Q: The target is an exonuclease domain-containing protein from Agaricomycetes incertae sedis.

Target sequence: MSKLTSPTPALIIGLACTVVGVGPGGSTHMLASVAVVDYRGQTLLDTYVQPTMQVSDYRTATTGIVEGHLAPGSAMRFQDVQARVADLMKGKVVVGHSLWLDLSGTRVADAGAPEL

Starting nanobody, numbered sequentially along the chain: QVQLQESGGGLVQAGGSLRLSCAASGTFFIINGMGWYRQAPGKERELVASIRANGNAVYADSVKGRFTISRDNAKNTVYLQMNSLKPEDTAVYYCAVRAIDLKDFFKQRVYWGQGTQVTVSS

Folding the sequences together gives this model.
């Protein structure tokens, strides 16, 4: 009986997000890059994300991100990133994903804010 | 910490070439982006070129066709081959590395080199 068994390392993935600033003053966060890595540190996804709002502050000193990184020739569309990350997360124990939940609109409480 | 060692800057005549290199070292990081930025006196720091682990590169319009970025993933080293140099290319060139910190909850960070001067004389 394996009552002390923890999840195997192969079930663990890491999720890293980077955000840029949108809205007045650049204080609101928008997803700008996503990386997914497996338990060995192998990269499963590493992409910039096309803006869904006009960027007001790339935060380049801390992100390294400039306009050209988020252009269609360089960045994936937001919906495609959502689908790819969702697929990678299936059956996995995810580390570092709480920022993803906020930015992708997948958490009901966070995604419930009225839009006008 | 990620540590960066830049080399290859200097003085060159217009039309000449230089090759910059930057080696990144450190433990408990996954390096997923490497690149070069530059800053001329009185100007803001701008991207010159960046390259991801899969080889996808982004270039500033002002350097397309003249500069080539490449990386050696086994050595965590990025290179910038700069051909047909112009006086407008004169700047401090900074290596930058985007890395995931495995010991700080997968936080992604950018690390900057100390910069190397490139001067193109006419």

None of these binders has been made or assayed, so every structure and outcome is a prediction.

The first trial combines R52→L and V58→S in CDR2 with R98→H in CDR3. What happens?

A: Computed binding goes down sharply. In the starting design, R52 hydrogen-bonds to the backbone of target D46, V58 rests against target H69, and R98 hydrogen-bonds to target T18, S33 and the T63 backbone. Losing two long hydrogen-bond donors is a plausible cause, but the variant has no reliable pose and no single edit can be blamed. The starting design remains the incumbent, the best so far.

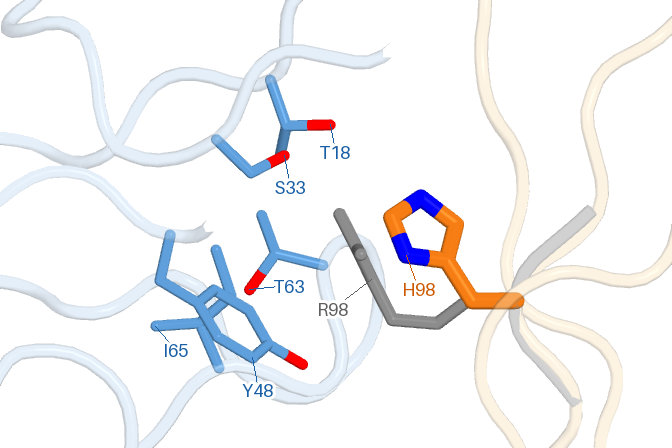
R98→H, overlaid on the earlier pose near target T18, S33 and T63, with the old side chain gray, the new one orange and target residues blue. In every panel, a dashed line is a polar contact in that particular model; a bond that most other predictions lack is treated as absent in the text.

Q: What does K103→G in CDR3 do?

A: Computed binding is essentially unchanged. Neither lysine nor glycine makes a lasting contact with the target, so the long, charged side chain seems to contribute little. The edit is not kept.

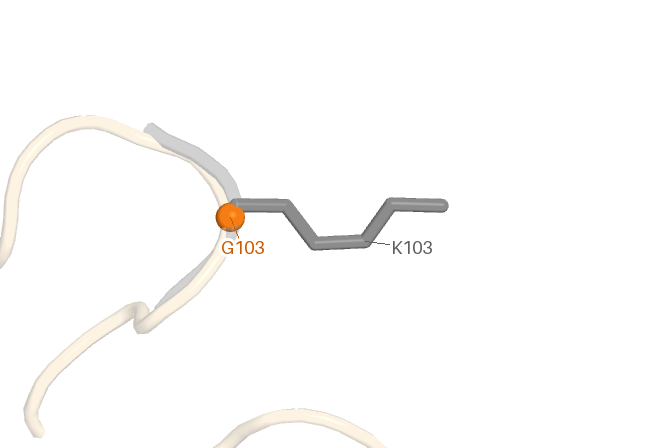
K103→G, with no target residue close enough to be drawn.

Q: How about S50→G in CDR2, with R98→W and F106→Y in CDR3?

A: This is a far poorer predicted binder. In the incumbent, S50 hydrogen-bonds to target H69, and F106 lies against target G14, V37 and V95. Glycine cannot make the serine's bond, and a rigid tryptophan is unlikely to reproduce those of R98. The variant's placement is too uncertain to show which edit matters.

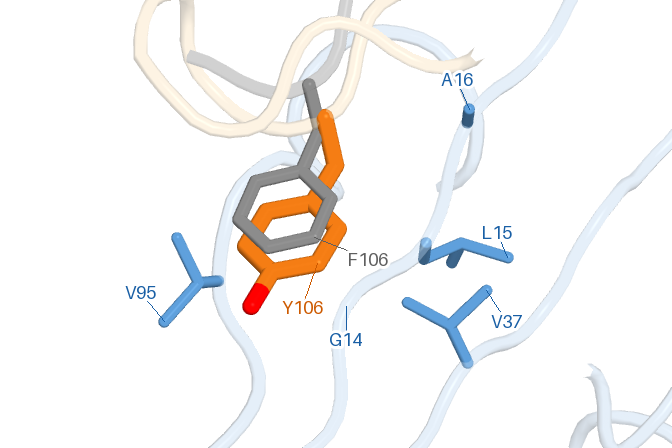
F106→Y beside target G14, V37 and V95.

Q: And I30→L in CDR1, together with S50→N and Q108→R in CDR3?

A: Computed binding drops a long way, with no dependable pose. The incumbent's I30 sits against target V37 and G41, while its Q108 hydrogen-bonds to target T18 and S33. Binder R98 already uses those two hydroxyls, so a second arginine might bring crowding and charge repulsion, though either other edit could be responsible.

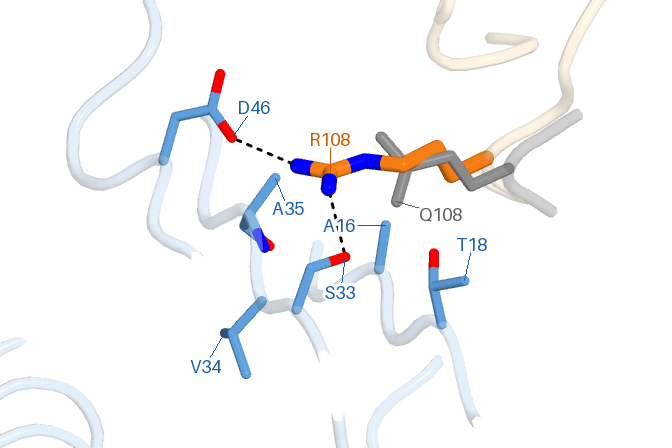
Q108→R near target T18, S33 and A35.

Q: What follows from I100→F alone, in CDR3?

A: It makes a much poorer predicted binder. Isoleucine packs against target A16, and phenylalanine touches A16, A35 and V37, all on strands. The contacts do not explain the loss. The ring may fit this surface awkwardly, and touching more residues need not mean fitting better.

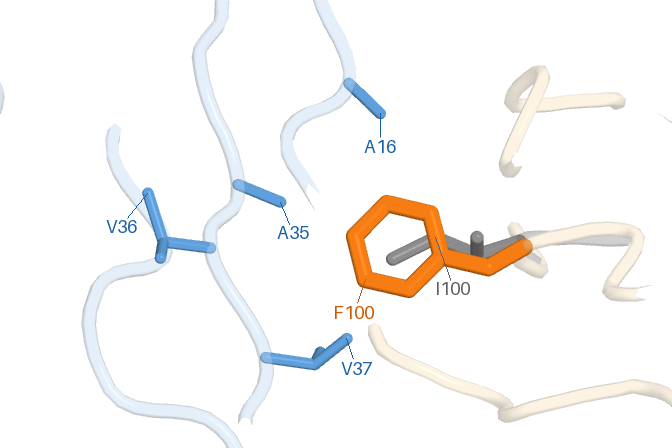
I100→F against target A16, A35 and V37.

Q: What about N32→I in CDR1, with S50→Q and R98→W?

A: Computed binding falls steeply, and the nanobody has no trustworthy placement. The incumbent's N32 lies against target D46, S50 bonds to target H69, and R98 bonds to target T18, S33 and T63. All these polar side chains change shape or chemistry at once, so their effects cannot be separated.

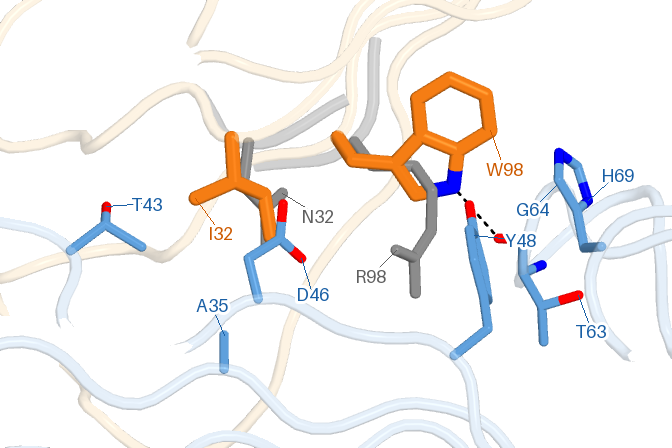
R98→W and N32→I near target D46, Y48 and T63.

Q: How does R98→N fare by itself?

A: It is a poorer predicted binder. Arginine's hydrogen bonds to target T18, S33 and the T63 backbone give way to a faint touch on T63. Asparagine can also donate hydrogen bonds, but it is shorter and uncharged, which suggests that polarity alone is not enough here.

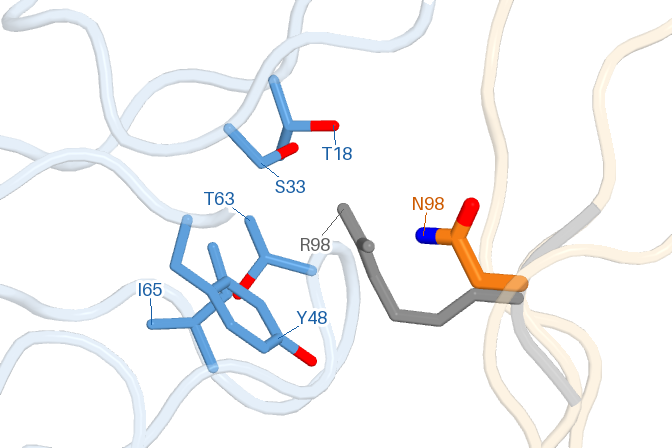
R98→N near target T18, S33 and T63.

Q: What is the result of Q108→M?

A: Computed binding goes up, and this variant becomes the incumbent. Glutamine's hydrogen bonds to target T18 and S33 are replaced by light contacts with target A16, C17, T18 and A35. Such slight contacts do not fully explain the gain. A flexible, nonpolar side chain may suit the two alanines, and it costs less to bury than an amide.

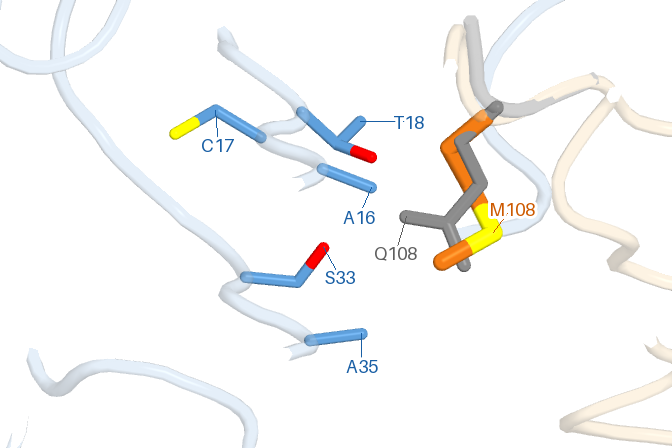
Q108→M among target A16, C17, T18, S33 and A35.

Q: With M108 in place, what does F105→L in CDR3 do?

A: Computed binding holds about level. Both side chains only graze target G96, so the aromatic ring appears dispensable at this edge of the interface. The incumbent keeps F105.

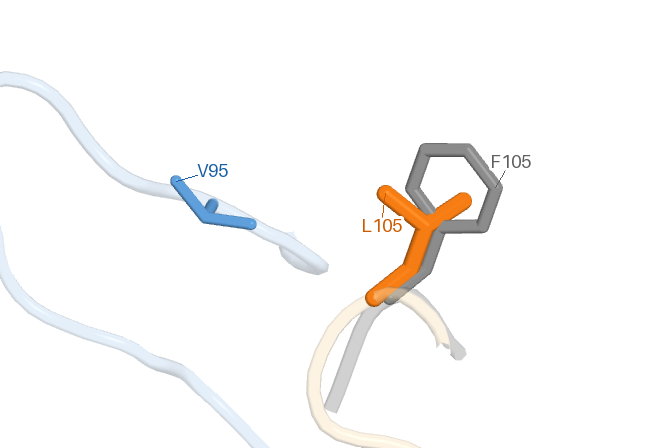
F105→L near target V95.

Q: And V110→I, in the same loop?

A: It is neither a better nor a poorer predicted binder. Valine rests on target T62 and T63, in a helix, and on G64 just beyond. Isoleucine keeps the two threonines but not G64. The extra carbon seems to add nothing useful, and the edit is dropped.

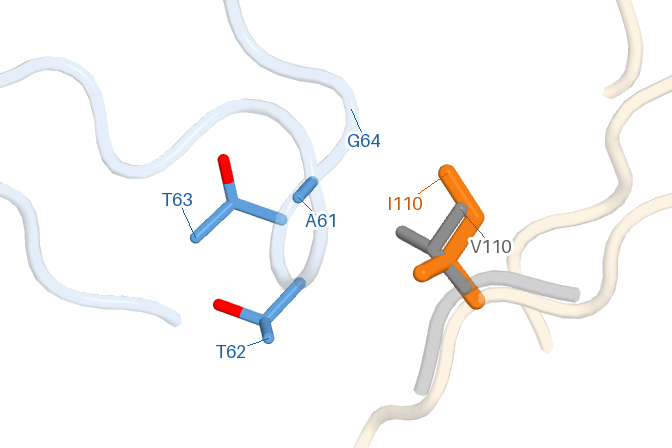
V110→I beside target T62, T63 and G64.

Q: What happens with S50→L alone?

A: Computed binding goes down heavily, and no convincing pose emerges. Leucine cannot make serine's hydrogen bond to target H69, and it needs more room. This single edit suggests that the site favors a small hydroxyl side chain. That fits the earlier losses involving glycine, asparagine and glutamine, although those came with other edits.

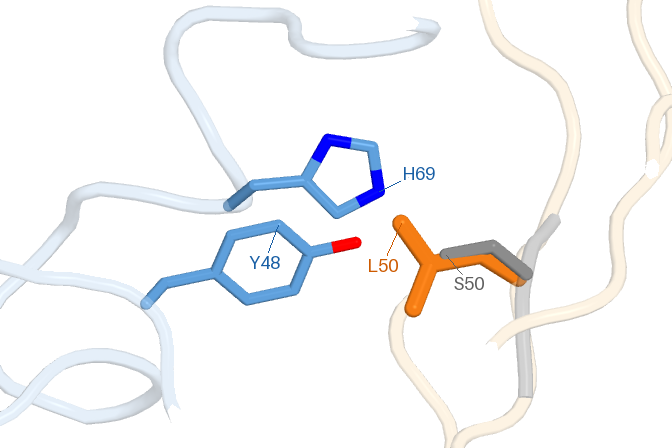
S50→L, overlaid on the earlier pose near target Y48 and H69.

Q: How does the combination N32→F, R98→F and F106→Y do?

A: The result is a far poorer predicted binder, and its pose shifts. Binder position 32 moves from brushing target A35, T43 and D46 to packing against A35 and V37. F98 holds no stable contact, and Y106 keeps target V95 but loses G14 and V37.

Binder R52 trades its bond to the target D46 backbone for packing and a salt bridge with that residue, while framework W112 comes off target A61. Removing R98 probably contributes, given its loss in a single edit, but the damage cannot be apportioned.

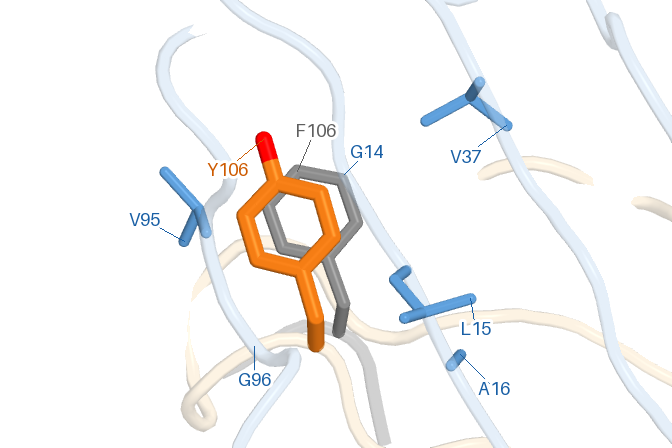
F106→Y near target G14, V37, V95 and G96.

Q: What about N32→L, F106→Y and V110→F?

A: Computed binding goes up, and all three edits join M108 in the new incumbent. L32 packs against target D46, which asparagine was only brushing. Y106 retains target G14, V37 and V95, and F110 lays a larger nonpolar surface over target T62, T63 and G64.

Unedited binder residues adjust too. R98 gives up its bonds to target T18 and T63 and gains a salt bridge with D46, while I100 adds packing against target V37. Closer packing and the new charge pair may both help, but no edit earns the credit alone. Y106 also appeared in two much poorer predicted binders, so an edit cannot be judged simply by its company.

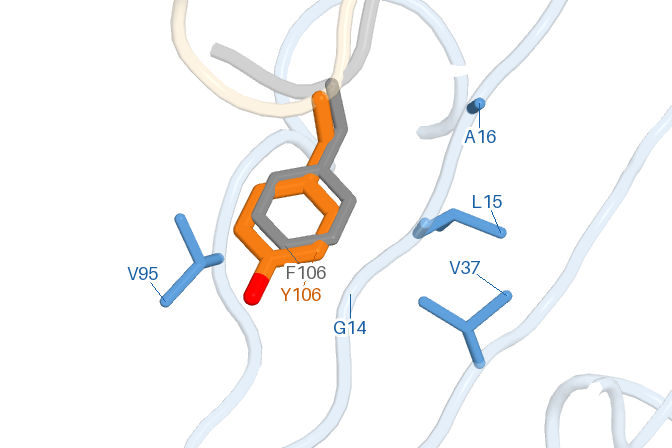
F106→Y against target G14, V37 and V95.

Q: What comes of G33→S in CDR1, with V58→L and F105→L?

A: Computed binding stays about the same. Binder position 33 exchanges a slight touch on target D46 for one on Y48. L58 covers target G68 and H69 just as valine does, and position 105 still skims target G96. These modest changes appear tolerated together, and none is carried forward.

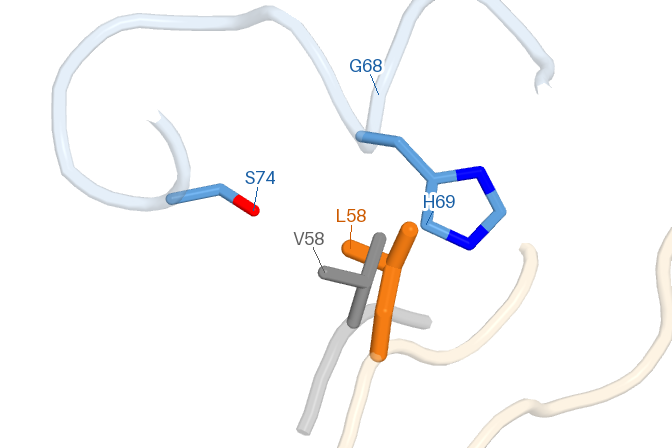
V58→L beside target G68 and H69.

Q: And I30→F, R52→F and I100→N?

A: Down goes computed binding, by a wide margin. F30 loses target V37 and scarcely reaches G41. F52 lies against target D46, T47 and Y48, but cannot make arginine's hydrogen bonds to the D46 and S74 backbones. N100 only grazes target V37, where isoleucine packed on both A16 and V37.

Binder L32 also loses its packing on target D46, and binder V58 its packing on G68. Weaker nonpolar packing and missing hydrogen bonds are both plausible causes.

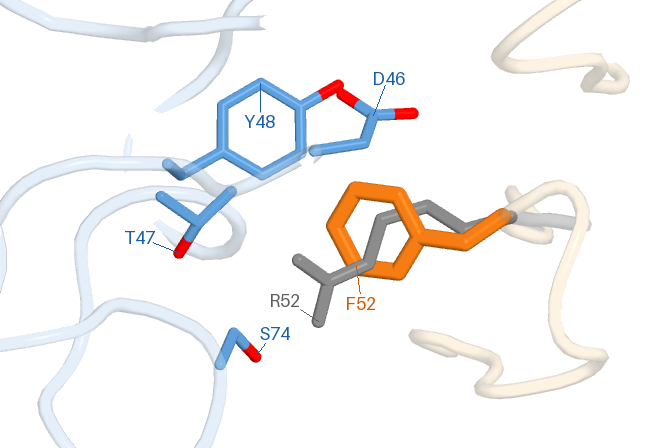
R52→F near target D46, T47, Y48 and S74.

Q: What do L32→Y, R98→K and Y106→F give?

A: A much poorer predicted binder. Y32 keeps target D46 and adds A35, and F106 touches the same residues as tyrosine. The clearest change is at binder position 98. Arginine hydrogen-bonds to target S33 and Y48, packs on Y48 and pairs with D46, whereas lysine keeps only the S33 bond.

Elsewhere, binder M108 moves from target A16 to T18, V58 leaves target G68, and R52 gains a bond to target S74. Arginine's broad, flat tip probably serves several partners in a way lysine cannot, though that edit is not isolated.

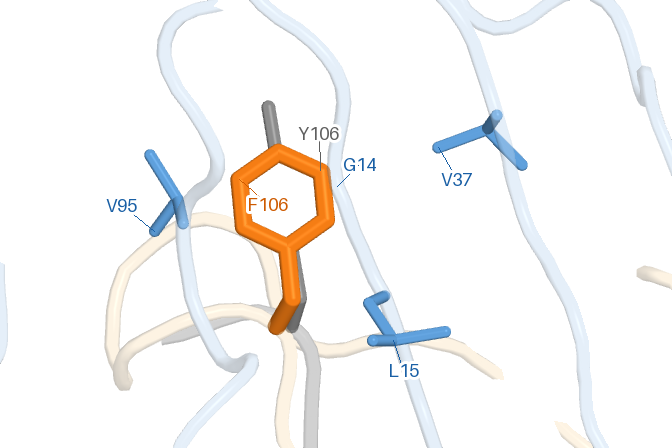
Y106→F against target G14, V37 and V95.

Q: What does F110→S do on its own?

A: Computed binding goes down. Serine forms hydrogen bonds to the backbones of target T62 and T63, but gives up the ring's packing across T62, T63 and G64. Since valine, isoleucine and phenylalanine all pack here, nonpolar coverage seems to be worth more than these bonds.

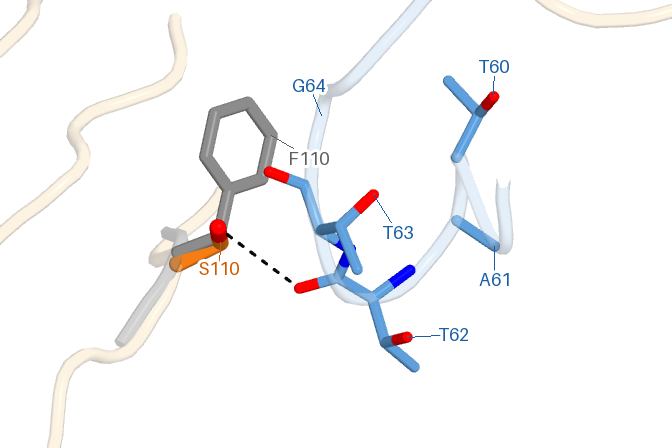
F110→S beside target T62, T63 and G64.

Q: How does F105→L fare on the present incumbent?

A: There is no appreciable change in computed binding. A light touch on target G96 gives way to a backbone-to-backbone hydrogen bond with target H97. That bond does not involve the leucine side chain and brings no evident benefit, so F105 stays.

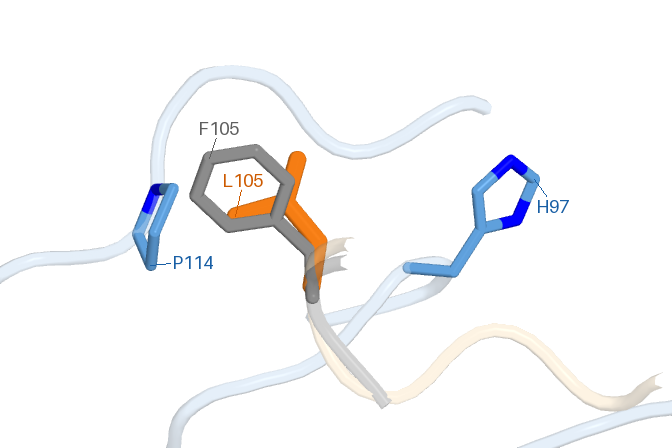
F105→L near target H97 and P114.

Q: Which design is best overall?

A: The one carrying N32→L, F106→Y, Q108→M and V110→F. It is a better predicted binder than the starting nanobody, and its interface is modelled with confidence.

Final sequence: QVQLQESGGGLVQAGGSLRLSCAASGTFFIILGMGWYRQAPGKERELVASIRANGNAVYADSVKGRFTISRDNAKNTVYLQMNSLKPEDTAVYYCAVRAIDLKDFYKMRFYWGQGTQVTVSS

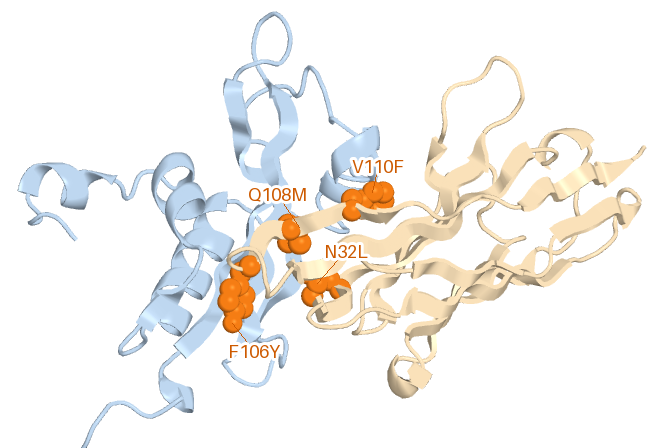
The final complex, with the target pale blue, the binder pale orange and the side chains that differ from the start as orange spheres.

Q: What does this target want from a binder?

A: The predictions favor a few well-placed polar side chains amid nonpolar packing. Binder position 98 favors arginine, reaching target S33, D46 and Y48, and position 50 favors serine, bonding to target H69. R52 bonds to the backbones of target D46 and S74, though it is never changed alone.

Against the target's strands, the favored set is isoleucine at 100 and methionine at 108 over A16, an aromatic ring at 106 over G14, V37 and V95, isoleucine at 30 by V37, and leucine at 32 by D46. The evidence at 30, 32 and 106 comes only from combined edits. Binder position 110 favors a nonpolar side chain over target T62 to G64. The unedited framework residues Y37, L47 and W112 complete the interface along target A61 to H69.

Binder positions 103 and 105 look tolerant but offer no predicted gain from the edits tried. The predictions argue against replacing R98 or S50, putting phenylalanine at 100, or trading the packing at 110 for a small polar side chain.